# Recognizing a Strand-and-Loop Surface of 6-Carboxy-5,6,7,8-tetrahydropterin Synthase

A surface that mixes very small residues with long, polar ones sets a binder two tasks at once. It must fit closely where the target offers little more than backbone, and it must compensate charged and polar groups for the water it displaces. Such a site occurs on 6-carboxy-5,6,7,8-tetrahydropterin synthase from Calditrichota, where strands and adjoining loops present glycine, alanine and serine alongside histidine, arginine and glutamate.

Target sequence: MYILSIETMISAAHRLREYDGNCVRIHGHNWKIRVEVKTDTLNELGMGIDFKELTDLSWQVVGRFDHQEINSIPPFDTMNPTAENLARYFYQEIGKLLPPPIRMHKISLWETDKYMVEYSE

Starting binder sequence: SRIQELLDGIENALLLEEQEMKDNIKVLMFLYMKEAKKQGVSKKEAKKRLKKDFKEAQKRQGVHREELFDEFYDYNEDMRSFVRRLFQ

Here is the predicted structure of the unmutated complex.
Amino acid sequence: MYILSIETMISAAHRLREYDGNCVRIHGHNWKIRVEVKTDTLNELGMGIDFKELTDLSWQVVGRFDHQEINSIPPFDTMNPTAENLARYFYQEIGKLLPPPIRMHKISLWETDKYMVEYSE
Amino acid sequence: SRIQELLDGIENALLLEEQEMKDNIKVLMFLYMKEAKKQGVSKKEAKKRLKKDFKEAQKRQGVHREELFDEFYDYNEDMRSFVRRLFQ
């Protein structure tokens, strides 16, 4: 089995609803996203998926949030844009774009250099 | 207002550890400039207002770093590139 990964980054702000019950303050982060995919097979060129292609597919999902407030973009206009919810969202939406037999392995999402979440199914 | 919410975020970010402060303020300044353009404010006037409001936020929080705004705006390549594209 092969695991292939790429990294991309967005600059985005979010606010978490019901912070301290009364005040929601906007926070900005440079979010790093590592997208890991897996395959048991290689194509005729000996590749699982072209890294440029994987980057472009990932950006179709992740890039929607770049230079934005995440809360203004569905589904985060109603769902709290926590690092956990973002990581799951990226996993699921990027997974829908992958060409068979390539499957999602894991999303790693850094909110800061010190704080990150991983999501896998 | 949207501008005031962004300024409140910037003011709070001034109290964060250095790297977290830098990341936070950079994004919020991007969003401030976007909102100013959306409201029809010129690049020059938007920078002037942001710098003034930024320095007032510094004063309120006791942050006495004279060139801090310039570090985010004039000395930051990502900010310069973003603002240029935004007001092009």

The binder was a helical miniprotein of 88 residues. Its first helix faced target R15, R25 and E69, its second crossed the strands around target A12 and G28, and its fifth reached target H67. Each variant was made from the current lead and ranked against it. All structures and outcomes were computed predictions, and none was measured in an assay.

## E5Q

The E5Q variant was predicted to bind about as well as the starting design. In the binder's first helix, E5 formed a salt bridge with target R15, and glutamine replaced it with a hydrogen bond. A neutral partner apparently served the arginine about as well as a charged one. The edit was not kept.

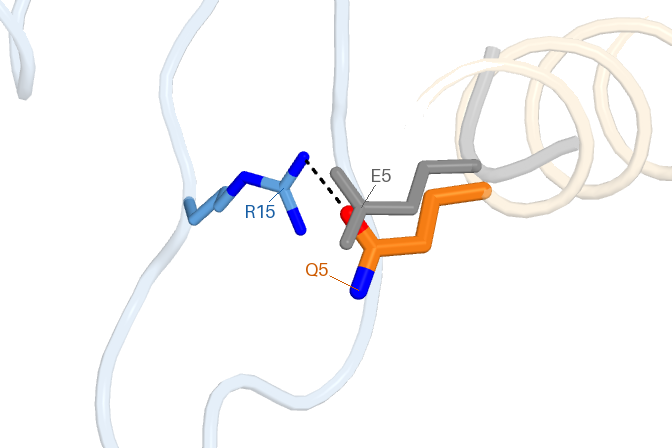
Binder edit E5Q beside target R15, with the old side chain in gray, the new one in orange and the target residue in blue. Each close-up shows one of several predicted models, with close polar atoms joined by dashes; the discussion ignores those that don't recur across predictions.

## E5L+E17K

E5L+E17K likely made binding neither tighter nor looser, and the current lead stayed. Leucine exchanged the salt bridge for nonpolar contact with target R15 and I26. Binder loop position 17, previously without a steady partner, now placed a positive charge near target K114. The edits may each have mattered little, or their effects may have cancelled.

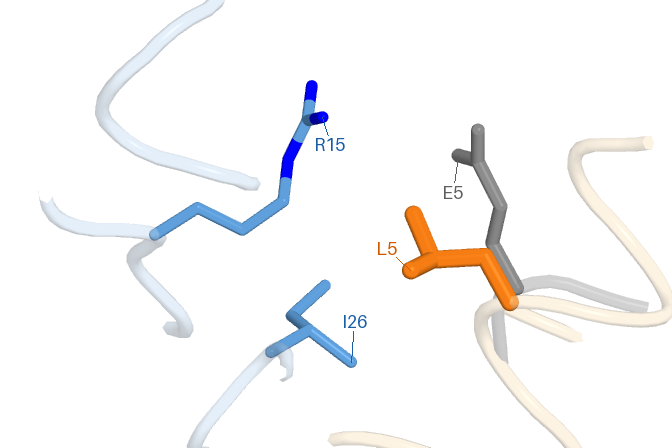
Binder edit E5L with target R15 and I26.

## R2Y

The predicted effect of R2Y on binding was favorable. In the first helix, binder R2 had formed a salt bridge with target E69 but also lay near the like charge of target R15. Tyrosine rested against E69 and hydrogen-bonded to it, which plausibly preserved a useful partnership while removing the repulsion. This variant became the current lead.

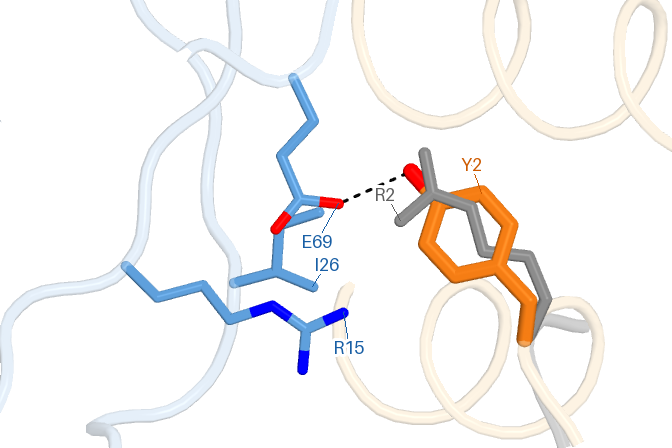
Binder edit R2Y with target R15, I26 and E69.

## L28W

With L28W, the modelled interaction lost much of its strength. Binder L28, in the second helix, had lain against target I26, whereas the tryptophan variant could not be placed reliably on the target. The indole may have been too bulky, although no dependable contacts were available to show this. Leucine was retained.

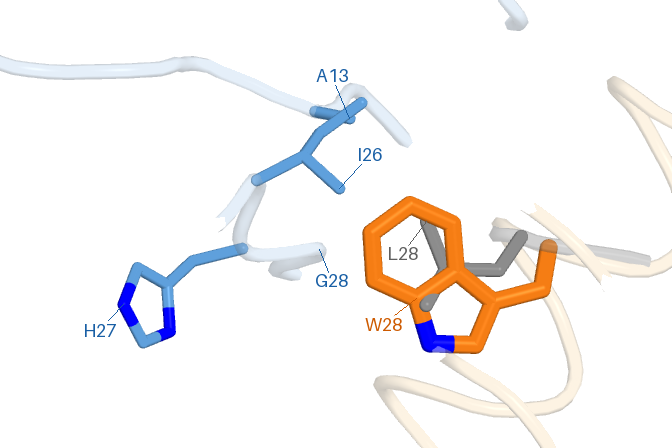
Binder edit L28W with target A13, I26, H27 and G28.

## D23P+L31P

The D23P+L31P variant was computed to bind much like the current lead. In the second helix, P23 only grazed target G28 and N30, giving up the aspartate's hydrogen bond to N30, and P31 lost the leucine's contact with target Q68. Hydrogen bonds from binder K26 to target N30 and from binder K34 to the backbone of target H67 also disappeared, while binder D78 gained one to H67.

Given these losses and proline's tendency to disrupt helices, the contacts do not readily explain the tie. Neither edit was carried forward.

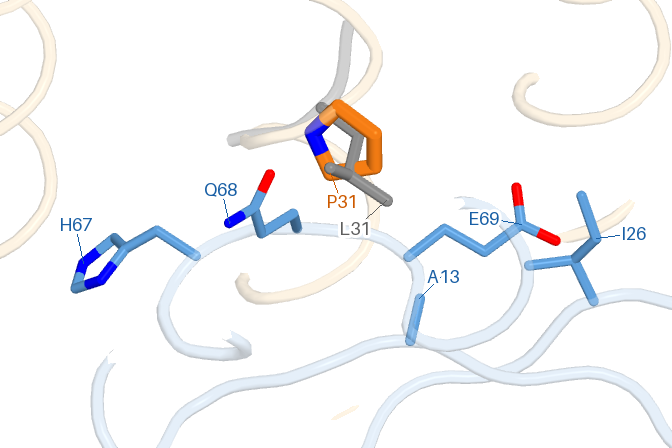
Binder edit L31P with target A13, I26, H67, Q68 and E69.

## E5W

E5W was predicted to loosen binding and was set aside. Tryptophan lay against target R15 in place of the salt bridge. Because glutamine and leucine had also removed the charge without evident cost, the size or rigidity of the ring was the likelier cause.

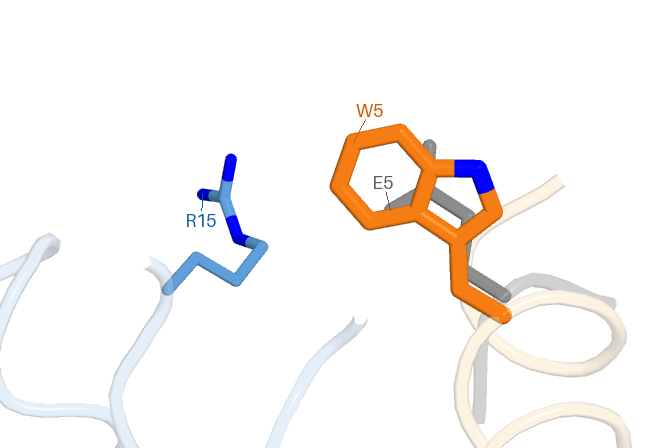
Binder edit E5W with target R15.

## N12D+D78E

For N12D+D78E, the computed verdict on binding was favorable. In the first helix, binder N12 had touched and hydrogen-bonded to target R25, and the similarly shaped aspartate made this a salt bridge. In the fifth helix, E78 brushed target S11 and H67, where D78 had made no lasting contact. Binder K26 also gained a hydrogen bond to target S11.

The new charge pair is an appealing explanation, but neither edit was tested alone. Both entered the current lead.

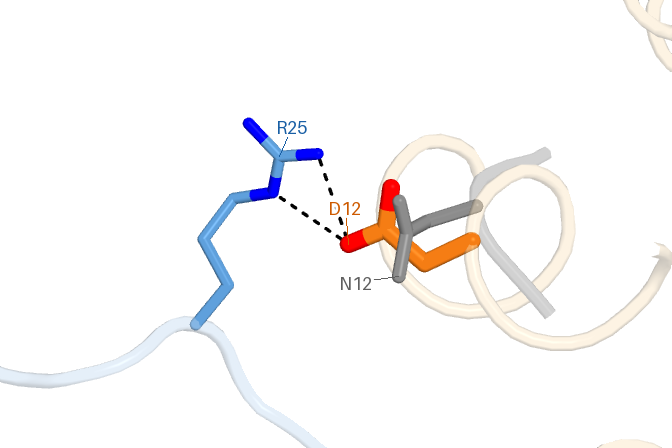
Binder edit N12D with target R25.

## G9M

The G9M variant suffered a large loss of predicted binding strength. Binder G9, in the first helix, had only skimmed target I26. Methionine pressed against target R25 and I26, while binder Y2 lost its packing against target E69. The added side chain probably disturbed the seating of the helix, at a cost greater than its own contacts repaid. Glycine stayed.

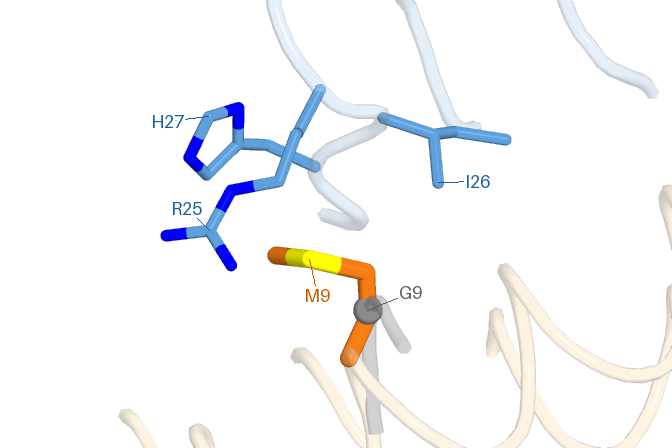
Binder edit G9M with target R25, I26 and H27.

## E5H

The E5H variant was predicted to be a weaker binder than the current lead and was dropped. Histidine made only glancing contact with target R15 and I26, the salt bridge was gone, and binder K26 lost its hydrogen bond to target S11. Together with the tryptophan result, this suggested that rings suited position 5 less well than flexible side chains.

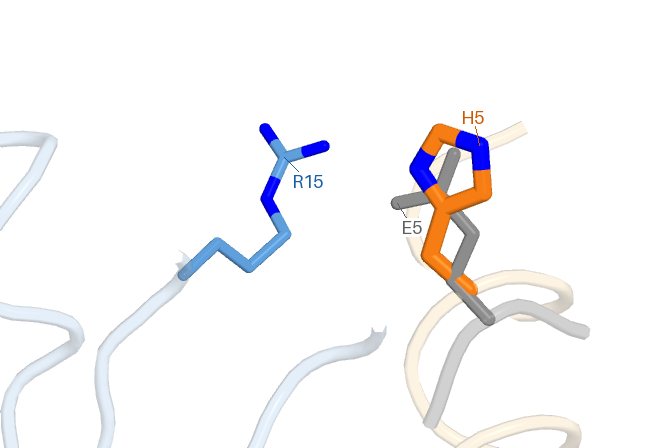
Binder edit E5H with target R15.

## F30N

F30N made modelled binding far looser. In the second helix, binder F30 had rested against target S11 and H67, and asparagine held neither steadily. Binder K26 also lost its hydrogen bonds to target S11 and N30, and binder D23 its packing against target N30. The phenyl ring, which was retained, therefore seemed to support neighboring contacts as well as its own.

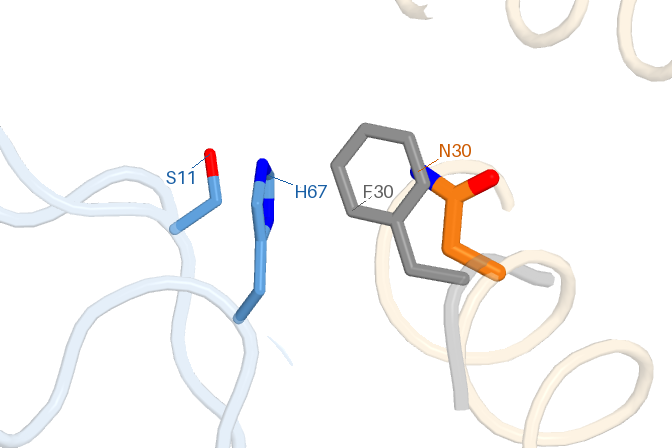
Binder edit F30N with target S11 and H67.

## E17Q

The expected effect of E17Q on binding was neutral. In the current lead, binder loop residue E17 formed a salt bridge with target K114, whereas glutamine found no stable partner. Charge pairs on mobile loops often contribute little because water competes for both groups, and that may have applied here. The edit was not adopted.

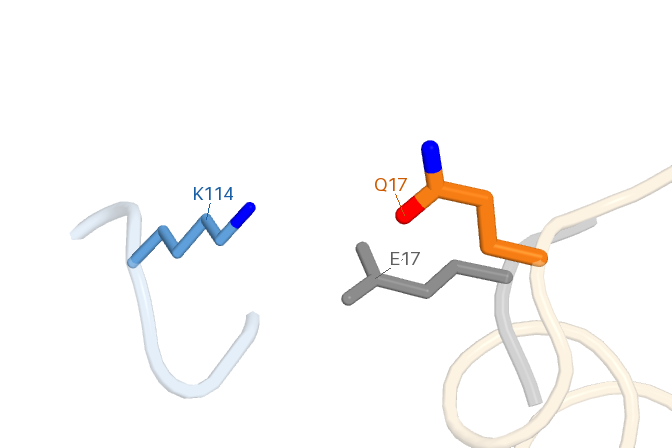
Binder edit E17Q with target K114.

## N24S

With N24S, the predicted interaction gained strength. Binder N24, in the second helix, had contacted target H27 and G28 and hydrogen-bonded to the G28 backbone. Serine gave up H27 but kept both the bond and the contact with G28, and binder D23 now reached target H29. The shorter side chain may have let the helix settle more snugly on the strand. This variant became the current lead.

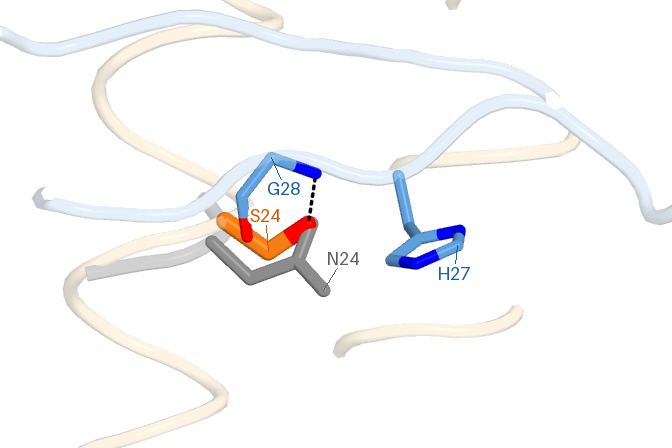
Binder edit N24S with target H27 and G28.

## Y2F+L28Y

The Y2F+L28Y variant was computed to be a far weaker binder. Lacking the hydroxyl, binder F2 traded the hydrogen bond to target E69 for packing against I26 and E69. Binder Y28 replaced leucine's packing against target I26 with contact at H27 and G28 and hydrogen bonds to the backbone of I26 and G28.

Nearby, binder V27 and F30 gained contact with target H29 and S11, respectively, while binder D23 and S24 lost their packing against target H29 and G28. A large ring at position 28 may have shifted the helix, in keeping with L28W, but the two edits could not be separated. Neither was kept.

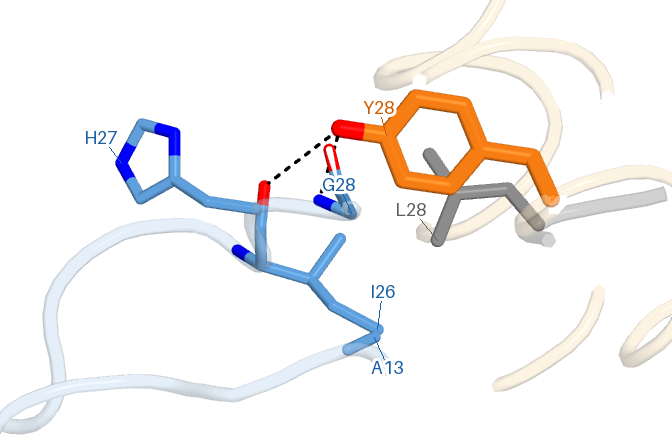
Binder edit L28Y with target A13, I26, H27 and G28.

## F30H

F30H left predicted binding neither tighter nor looser. Histidine preserved the phenylalanine's contact with target H67, which gained a hydrogen bond from binder E78 and lost contact with binder F82. A polar residue thus seemed acceptable here if it still reached H67. The current lead was unchanged.

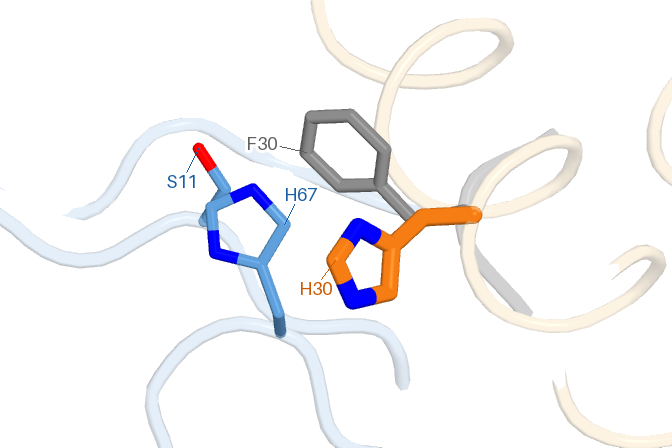
Binder edit F30H with target S11 and H67.

## V27W

The prediction for V27W was strongly unfavorable. Binder V27, in the second helix, had nestled against target S11, A12 and G28, and with tryptophan no trustworthy binding arrangement emerged. Such small target residues let a helix approach closely, probably leaving no room for an indole. Valine stayed.

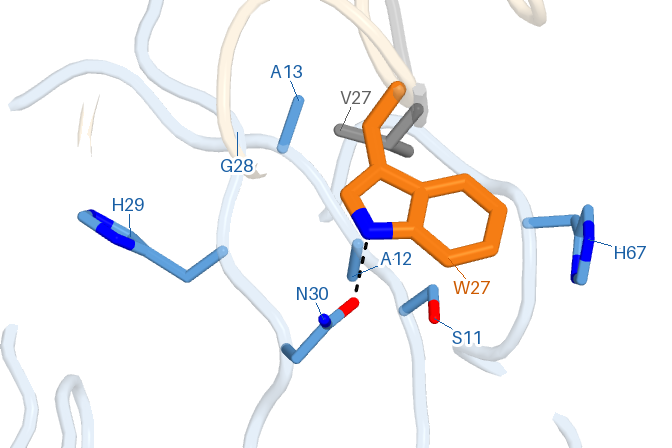
Binder edit V27W with target S11, A12, A13, G28, H29, N30 and H67.

## D23L

The modelled interaction weakened sharply with D23L, and the edit was discarded. Binder D23 had contacted target H29 and N30 and hydrogen-bonded to N30, while leucine kept only the N30 contact. The missing bond is an incomplete explanation, because the earlier double proline variant also lacked it and held level. A bulky nonpolar group beside the target's amide may have carried its own penalty.

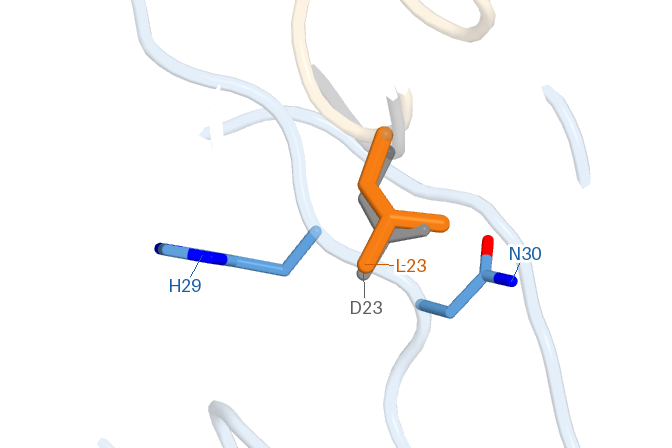
Binder edit D23L with target H29 and N30.

## F30M

The F30M variant roughly matched the current lead in predicted binding and did not replace it. Methionine lay against target H67 as phenylalanine had. Aromaticity therefore appeared dispensable, since what the tolerated residues shared, and asparagine lacked, was contact with that histidine.

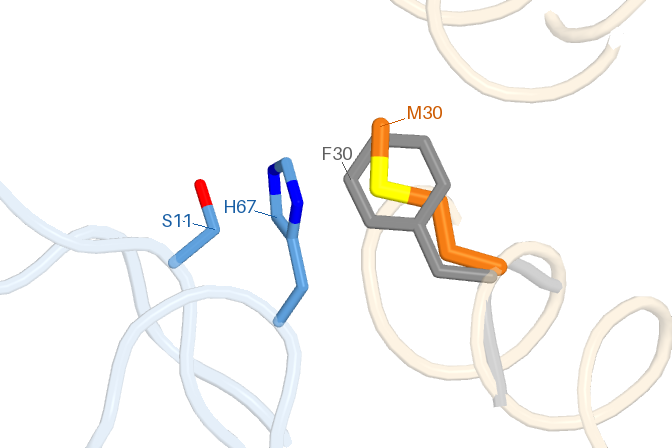
Binder edit F30M with target S11 and H67.

## D23N

D23N was expected neither to tighten nor to loosen binding. Asparagine lost contact with target H29 but still touched and hydrogen-bonded to target N30. Neither the negative charge nor the H29 contact seemed essential, and aspartate remained.

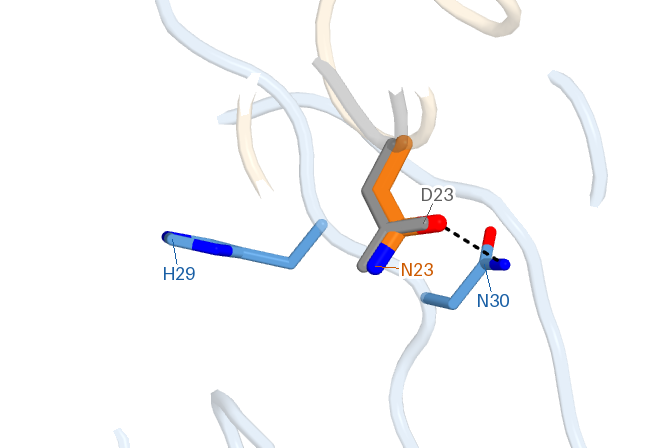
Binder edit D23N with target H29 and N30.

## R2Y+N12D+N24S+D78E

The best design overall carried R2Y+N12D+N24S+D78E. It ranked far above the start in predicted binding, and its interface was modelled with confidence.

Final binder sequence: SYIQELLDGIEDALLLEEQEMKDSIKVLMFLYMKEAKKQGVSKKEAKKRLKKDFKEAQKRQGVHREELFDEFYDYNEEMRSFVRRLFQ

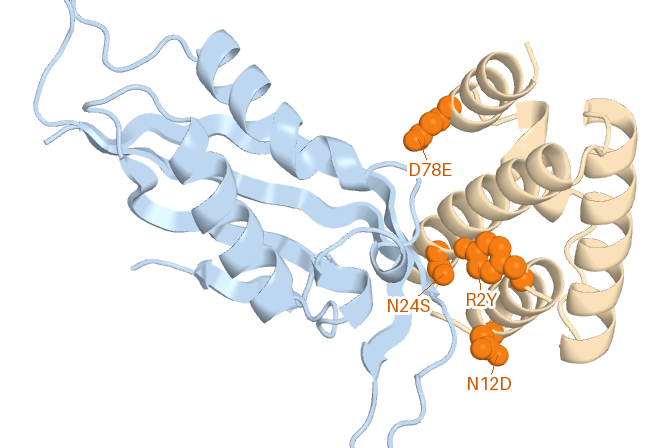
The whole final complex, with the target in pale blue, the binder in pale orange and the side chains that differ from the start as orange spheres.

## What the target asked of a binder

The predictions favored a compact center on the binder's second helix: serine at 24 to hydrogen-bond with the backbone of target G28, valine at 27 over target S11, A12 and G28, and leucine at 28 against target I26. Binder position 30 needed a side chain that could lie against target H67, as phenylalanine, histidine and methionine did. Aspartate or asparagine at 23 suited target N30. Around this center, binder K26 bonded to target S11 and N30, while binder L31, K34 and F82 met the target's H67–Q68 loop, although variants that lost some of these contacts held level.

Along the first helix, the predictions favored partners for the target's charges: tyrosine at 2 for E69, a flexible side chain such as glutamate or glutamine at 5 for R15, and aspartate at 12 for R25, the last tested only alongside D78E. Glycine at 9 appeared to leave room for a close approach.

They disfavored arginine at binder position 2 near target R15, rings at 5, added bulk at 9, 27 or 28, leucine at 23 and a short amide at 30. On this surface, a close fit and well-matched polar groups were better guides to predicted binding than additional contact from larger side chains.